The target is a GIY-YIG domain-containing protein.

Target sequence: MHCSFEIIFMYTLYILRCKDNSLYTGIAKDLEKRLEMHRAGTGSKYVRAKSPFAVVYTETCKDRSSASKRESAVKKLSKIEKETLIK

Starting minibinder sequence: PSALERKVARLVERLEKAKSSAEADKILDQIYDVMEKMPQRSRRDLRKHLRTFRRIQRILLRMDARAPRPDKVLKGMIRVNQKYINRVEAALQ

In silico complex, binder last:
Amino acid sequence: MHCSFEIIFMYTLYILRCKDNSLYTGIAKDLEKRLEMHRAGTGSKYVRAKSPFAVVYTETCKDRSSASKRESAVKKLSKIEKETLIK
Amino acid sequence: PSALERKVARLVERLEKAKSSAEADKILDQIYDVMEKMPQRSRRDLRKHLRTFRRIQRILLRMDARAPRPDKVLKGMIRVNQKYINRVEAALQ
Repeated sequence: MHCSFEIIFMYTLYILRCKDNSLYTGIAKDLEKRLEMHRAGTGSKYVRAKSPFAVVYTETCKDRSSASKRESAVKKLSKIEKETLIK
Repeated sequence: PSALERKVARLVERLEKAKSSAEADKILDQIYDVMEKMPQRSRRDLRKHLRTFRRIQRILLRMDARAPRPDKVLKGMIRVNQKYINRVEAALQ
């Protein structure tokens, strides 16, 4: 049996669709809490400027390193490539 | 105690003295960032984390009980911390 704590501090990669149809990529230890910050206008300047938003994609990452690498990779995708990922 | 354990202890002391839920939330994020770097290989490591999460939960629940009005930030903090407690307890089964 694994005693690894990867599950305890796992990360979620998420994509938001903003009001202007643009896409925002982020990572969070707890997505629900991060979304509350975004809705309150304290999460990100980009998201605050373009609220309201919807969560259109989520993906679980095992740790901070893999989440950061995944976030960077997703941010490099074109909008068309991101739309394909979302489906 | 290790350097990371001492850092967590100092941050928990700051959490207990926080003057707002916004301040408490920032301190709690720092606590979790440090804990993520600590050893997580053994049942002993699991129990150390559980003790820390349980201490945090007592502090947050005390803050919630003293709040003059329901505080969504504080309730969110309690929910997240309880999730971590549940995960460690499940891992110890």

Nothing here was measured in the lab: all structures and binding effects are computational predictions.

## Variant 1: Asp25Asn, Lys83Gln, Arg87Leu

With Asp25Asn, Lys83Gln and Arg87Leu, the binder was predicted to bind far more weakly than the starting design, the initial reference. Its Asp25 and Lys83 had formed salt bridges with target Lys33 and Asp30, respectively, while its Arg87 had hydrogen-bonded to the backbone of target Ile7 and Ile8. The variant could not be placed reliably on the target, perhaps because neutral side chains gave up too much of this polar anchoring.

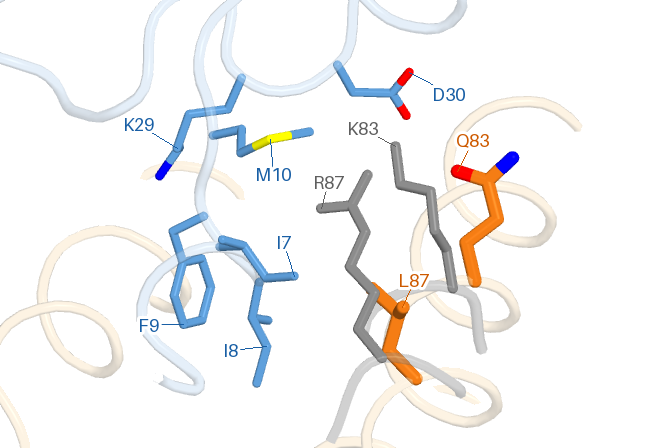
Arg87Leu and Lys83Gln near target Ile7, Ile8 and Asp30, with old side chains in gray, new ones in orange and target residues in blue. Dashes in these pictures mark polar contacts in a single prediction; a bond that most other predictions lack is treated as absent in the text.

## Variant 2: Arg41Val, Phe53Val, Tyr84Ile

Combining Arg41Val, Phe53Val and Tyr84Ile was expected to hurt badly. Binder Arg41 had only grazed the target, but Phe53 and Tyr84 had both rested against target Ile8 and Phe9. No trustworthy model of the complex emerged, though smaller side chains would plausibly cover this hydrophobic loop less well than aromatic rings.

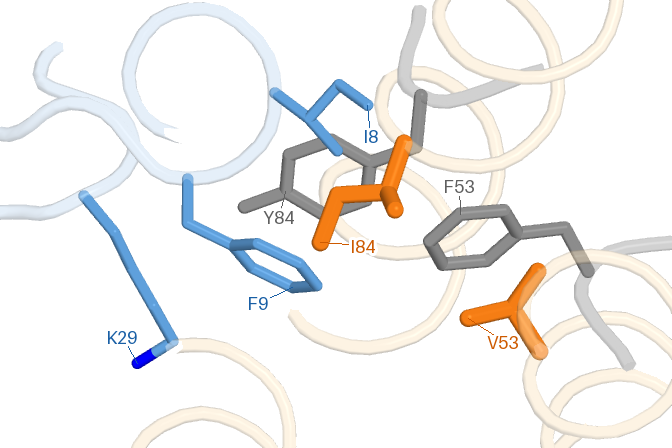
Tyr84Ile and Phe53Val beside target Ile8 and Phe9.

## Variant 3: Arg41Gly, His49Arg

The variant carrying Arg41Gly and His49Arg underperformed the reference in silico, and its position on the target was uncertain. The old contacts do not explain this, since binder Arg41 had hardly reached target Cys3 and binder His49 had no consistent partner.

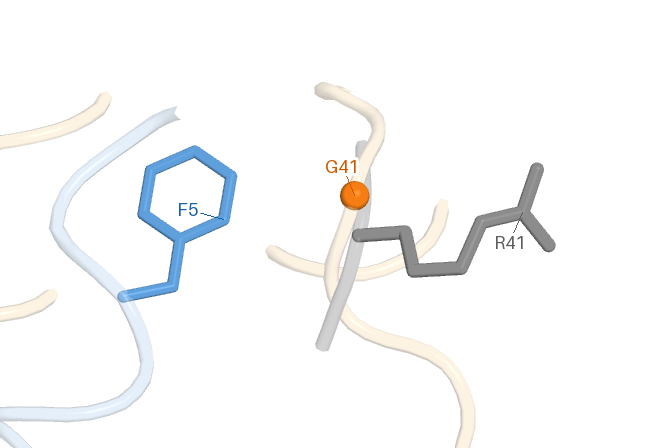
Arg41Gly with target Phe5.

## Variant 4: Ala22Val, His49Phe, Val80Ala

Together, Ala22Val, His49Phe and Val80Ala were predicted to boost binding, and this variant became the reference. On the binder's third helix, Phe49 reached target Phe9, adding an aromatic contact that histidine had not made. On the fourth, the smaller Ala80 still lay against target Asp30 and Lys33, and binder Val73 now met target Met37. Binder Val22 made no lasting contact. The new ring or an easier fit at position 80 could explain the gain, but neither was tested alone.

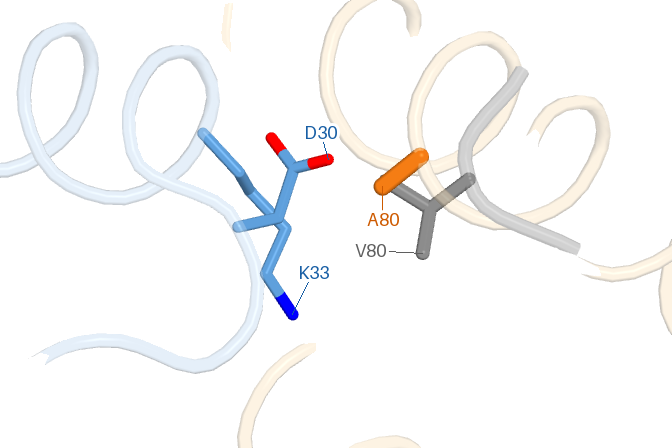
Val80Ala next to target Asp30 and Lys33.

## Variant 5: Lys72Tyr, Arg87Tyr, Val88Trp

Introducing Lys72Tyr, Arg87Tyr and Val88Trp along the fourth helix was predicted to destabilize the complex severely. Binder Lys72 had touched target Glu36, and binder Arg87 and Val88 had lain against target Ile8, with the arginine also bonding to its backbone. Bulky rings may have disrupted that arrangement, although the new model was too uncertain to show how.

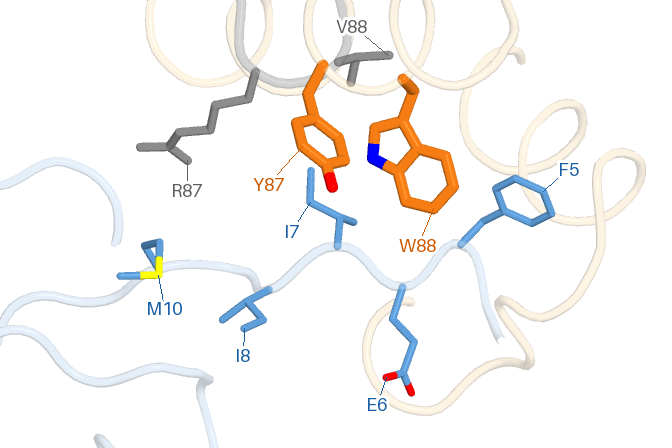
Arg87Tyr and Val88Trp around target Ile7, Ile8 and Met10.

## Variant 6: Asp33Gln, Lys72Tyr

Pairing Asp33Gln with Lys72Tyr was predicted to diminish binding sharply, and gave no dependable binding mode. Asp33, on the binder's second helix, had formed salt bridges with target Lys29 and Arg64. Glutamine cannot balance those positive charges, which suggests one cause, but replacing the lysine beside target Glu36 may also have mattered.

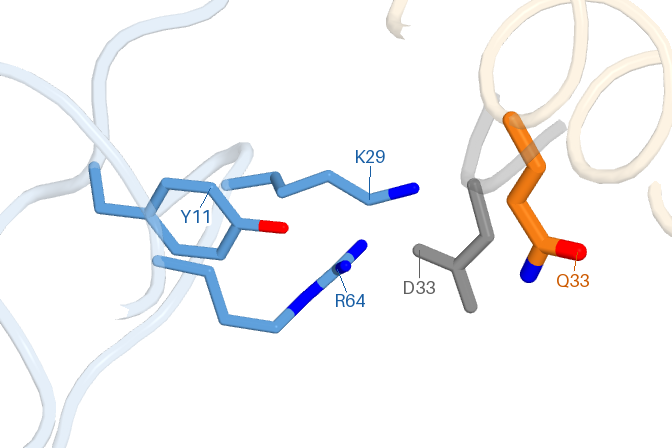
Asp33Gln among target Tyr11, Lys29 and Arg64.

## Variant 7: Asp33Ile, Val73Ile

A binder with Asp33Ile and Val73Ile greatly underperformed in silico and could not be positioned with confidence. Val73Ile was a conservative change next to target Met37. Asp33Ile seems the likelier cause, because it offered a hydrocarbon to target Lys29 and Arg64 in place of a complementary charge.

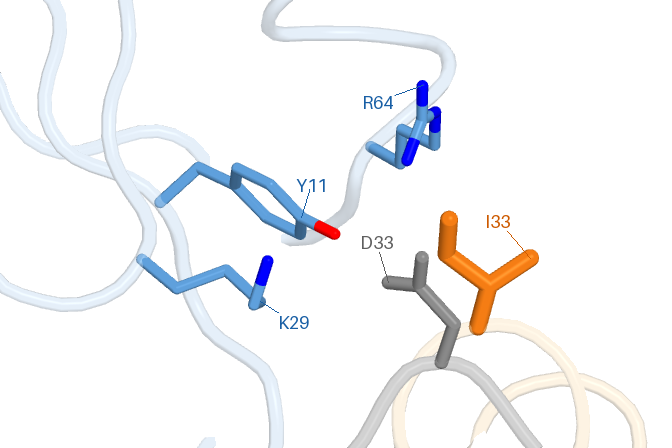
Asp33Ile with target Tyr11, Lys29 and Arg64.

## Variant 8: Asp33Tyr, Arg41Glu

Asp33Tyr and Arg41Glu were expected to hurt substantially. Binder Tyr33 leaned on target Arg64, but the salt bridges to that residue and target Lys29 were gone, and binder Tyr32 lost touch with target Phe9. Binder position 41 stayed at the fringe of the interface. Packing by a ring was apparently a poor substitute for the aspartate's charge.

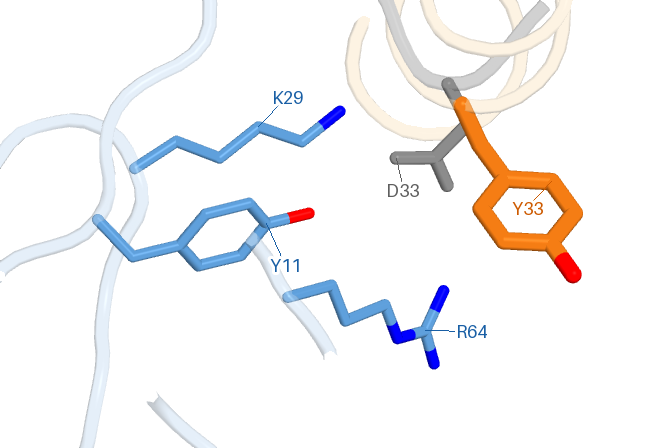
Asp33Tyr alongside target Tyr11, Lys29 and Arg64.

## Variant 9: Gln40Arg

On its own, Gln40Arg was predicted to stabilize the complex, and it was carried forward. This binder loop residue lay against target Phe9 before and after, so its own contacts do not explain the gain. The benefit may have been indirect: binder Asp29 switched its salt bridge from target Lys33 to Lys29, and binder Arg79 gained one with target Glu36, although some packing was lost elsewhere.

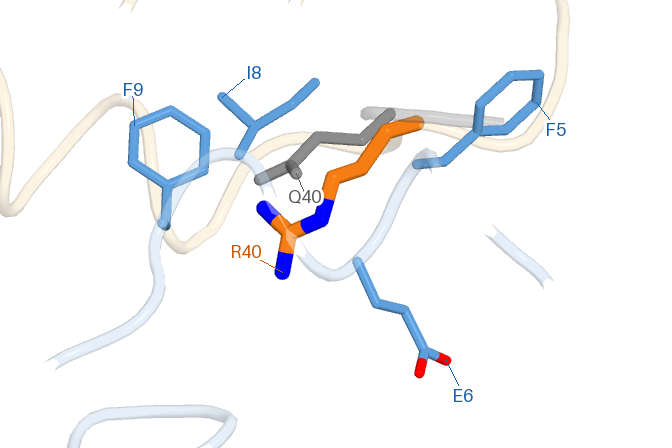
Gln40Arg near target Phe5 and Phe9.

## Variant 10: Ala80Val, Arg87Ala

After Ala80Val and Arg87Ala, the binder was predicted to bind much more weakly than the new reference. Its Ala87 still touched target Ile8 but could not supply arginine's hydrogen bond to the backbone. Binder Val80 kept the contact with target Asp30, while salt bridges to target Lys29 disappeared elsewhere. Both the missing arginine and the added bulk at position 80 may have contributed.

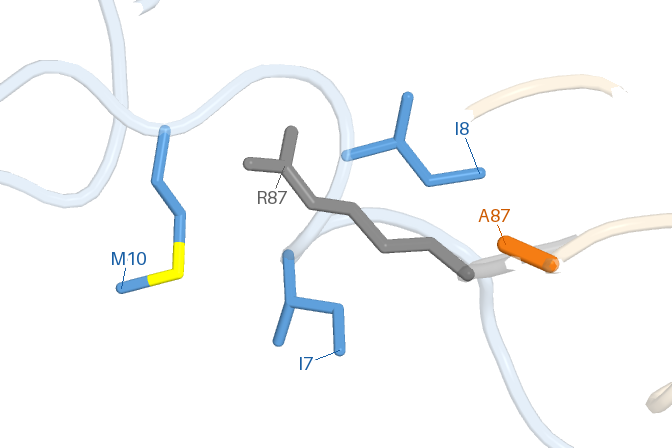
Arg87Ala beside target Ile7, Ile8 and Met10.

## Variant 11: Ala9Glu, Gly76Ala

The combination of Ala9Glu and Gly76Ala outperformed the reference in silico and replaced it. Where binder Gly76 had only brushed target Lys33 and Glu36, alanine settled against both. Binder Val22 and Asp25 also reached target Thr42 and Met37, respectively. A methyl group can fill a small gap, and alanine favors a helix more than glycine does. That makes Gly76Ala the likelier contributor, though binder Glu9, which had no regular target contact, could have acted indirectly.

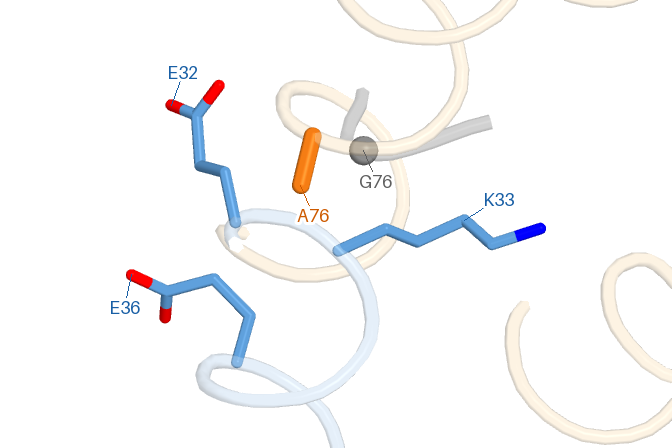
Gly76Ala with target Glu32, Lys33 and Glu36.

## Variant 12: Arg40Gln, Ala80Leu

Arg40Gln together with Ala80Leu was predicted to diminish binding. Binder Gln40 stayed on target Phe9 but lacked the arginine's contact with target Phe5. Binder Leu80 still met target Asp30 and Lys33, yet Ala76, a helical turn away, parted from target Glu36. The larger leucine may have propped the helix away from the surface.

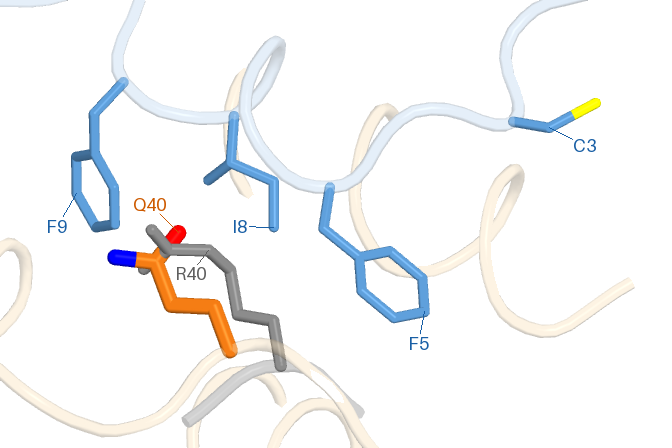
Arg40Gln near target Phe5 and Phe9.

## Variant 13: Val22Asp, Arg69Lys, Ala80Phe

With Val22Asp, Arg69Lys and Ala80Phe, the design underperformed in silico by a wide margin. Binder Asp22 lost valine's contact with target Thr42, and position 69 remained off the interface. Binder Phe80 lay on target Lys29 and Asp30, leaving target Lys33, while Val73 and Met77 on the same binder helix lost packing. This again suggests limited room at position 80, though the loss at position 22 may share the blame.

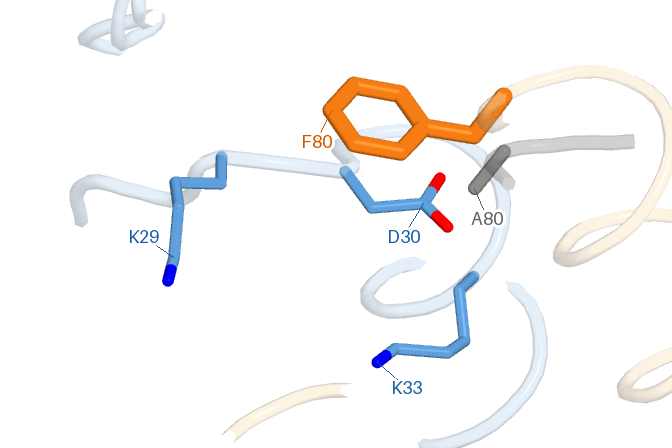
Ala80Phe next to target Lys29, Asp30 and Lys33.

## Variant 14: Asp25Trp, Val73Arg

Asp25Trp and Val73Arg were predicted to destabilize the complex greatly, leaving no reliable structure to inspect. Both original binder residues had touched target Met37, and Asp25 had also paired with target Lys33. Removing that negative charge while bringing an arginine close to the lysine and methionine was probably a poor chemical match.

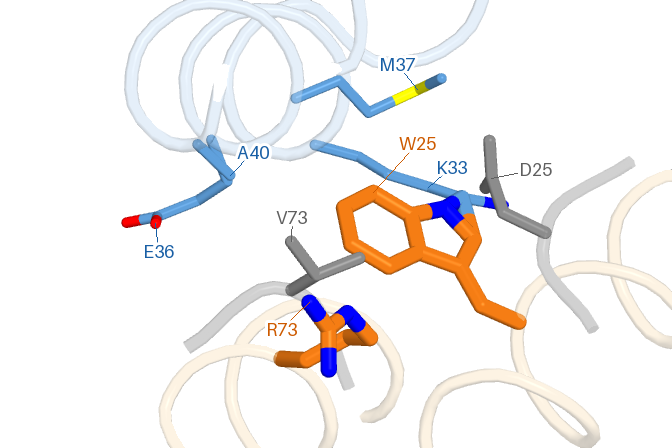
Asp25Trp and Val73Arg around target Lys33, Glu36 and Met37.

## Variant 15: Asp25Tyr, Leu46Arg

The binder bearing Asp25Tyr and Leu46Arg was predicted to bind more weakly. Its Tyr25 preserved the packing against target Lys33 and Met37 but gave up the salt bridge. Binder position 46 shifted from target Cys3 to Phe5, and binder Val88 came away from target Ile8. New contacts elsewhere apparently did not make up for these losses.

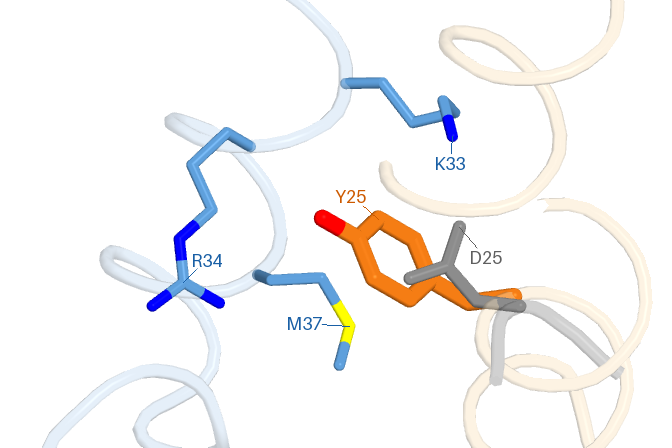
Asp25Tyr beside target Lys33, Arg34 and Met37.

## Variant 16: Asp25Met, Ala80Arg

Making Asp25Met and Ala80Arg together was expected to hurt a great deal. Methionine removed an acidic partner of target Lys33, while arginine put a long, positive side chain where alanine had fitted against that same lysine and target Asp30. Crowding and repulsion are plausible, but the binder's placement was too doubtful to confirm either.

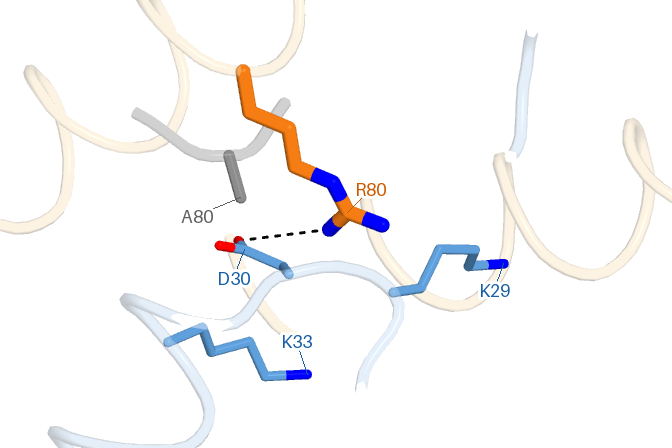
Ala80Arg with target Lys29, Asp30 and Lys33.

## Variant 17: Arg40Gln, Val73Ile

With Arg40Gln and Val73Ile, the binder was predicted to bind more tightly, and it became the reference. Its Ile73 kept valine's contacts with target Glu36 and Met37, perhaps filling the space more fully. Binder Gln40 let go of target Phe5, but binder Tyr32 returned to target Phe9 and binder Glu36 formed a salt bridge with target Lys29. Both mutations had appeared in weaker-ranked variants, which points toward their partners there, Ala80Leu and Asp33Ile, as the trouble.

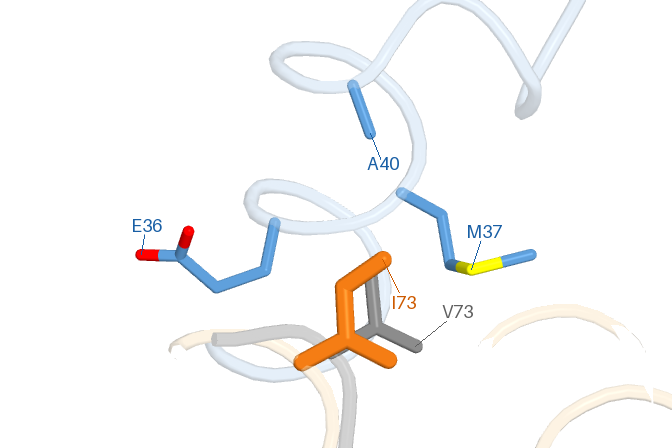
Val73Ile near target Glu36, Met37 and Ala40.

## Variant 18: Leu46Phe, Phe49Leu, Ile73Met

Leu46Phe, Phe49Leu and Ile73Met left predicted binding essentially unchanged, so the reference was kept. Binder Phe46 met target Ile8 in place of Phe5, binder Leu49 largely withdrew from target Phe9, and binder Met73 extended its contacts to target Lys33. Gains and losses among these hydrophobic swaps may have cancelled out.

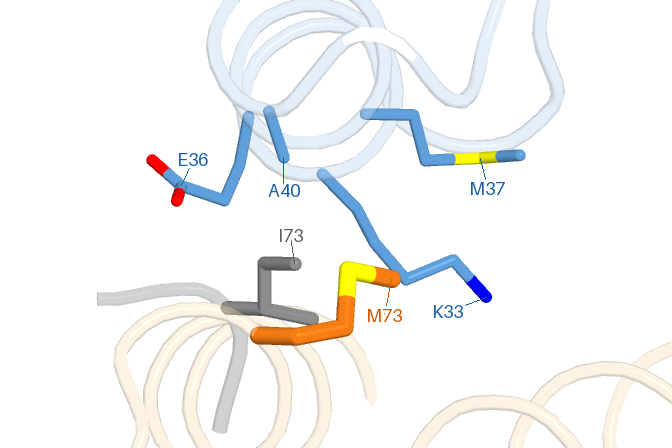
Ile73Met alongside target Lys33, Glu36 and Met37.

## Variant 19: Glu36Gly, Leu46Met

The pair Glu36Gly and Leu46Met underperformed in silico. Binder Glu36 had packed against target Phe9 and Tyr11, hydrogen-bonded to that tyrosine and formed salt bridges with target Lys29 and Arg64. Glycine retained only a glancing contact with target Phe9, which binder Gln40 and Phe49 no longer reached. Losing the glutamate probably mattered more than the move of binder position 46 from target Phe5 to Ile8.

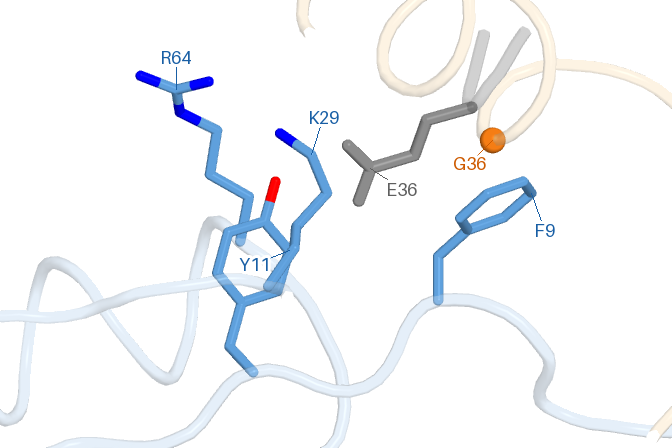
Glu36Gly among target Phe9, Tyr11, Lys29 and Arg64.

## What this target wants from a binder

Variant 17 was the best design overall, far outperforming the start in silico with a confidently modelled interface. It carried Ala9Glu, Ala22Val, His49Phe, Val73Ile, Gly76Ala and Val80Ala, with position 40 back at its original glutamine.

Final sequence: PSALERKVERLVERLEKAKSSVEADKILDQIYDVMEKMPQRSRRDLRKFLRTFRRIQRILLRMDARAPRPDKILKAMIRANQKYINRVEAALQ

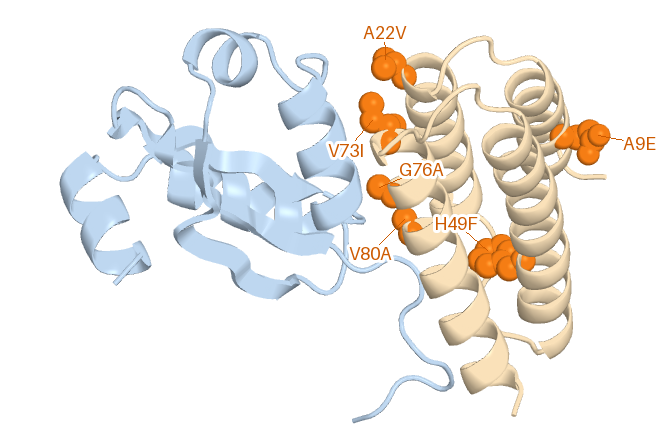
The whole final complex, with the target in pale blue, the binder in pale orange and side chains that differ from the start as orange spheres.

The predictions favor a hydrophobic, largely aromatic cover for the target's Ile8 and Phe9, supplied by binder Tyr32, Met35, Phe49, Phe53, Tyr84 and Val88. Binder Arg87 adds a hydrogen bond to that loop's backbone.

Around this patch, they favor complementary charges. On the binder's second helix, Asp25 and Asp29 pair with target Lys33, while binder Asp33 and Glu36 pair with target Lys29 and Arg64. On the fourth helix, Arg79 and Lys83 face the acidic patch of target Asp30 and Glu32.

Where that fourth helix passes target Asp30, Lys33 and Glu36, the preferred binder residues are small, with alanine at 76 and 80. Position 73, beside target Met37, suits a medium-sized hydrophobic residue such as isoleucine.

Most mutations were tested in groups, so individual roles remain inferences. Still, the predictions argue against removing the binder's acids at 25, 33 and 36, replacing Arg87, shrinking the rings at 53 and 84, or putting a bulky side chain at 80.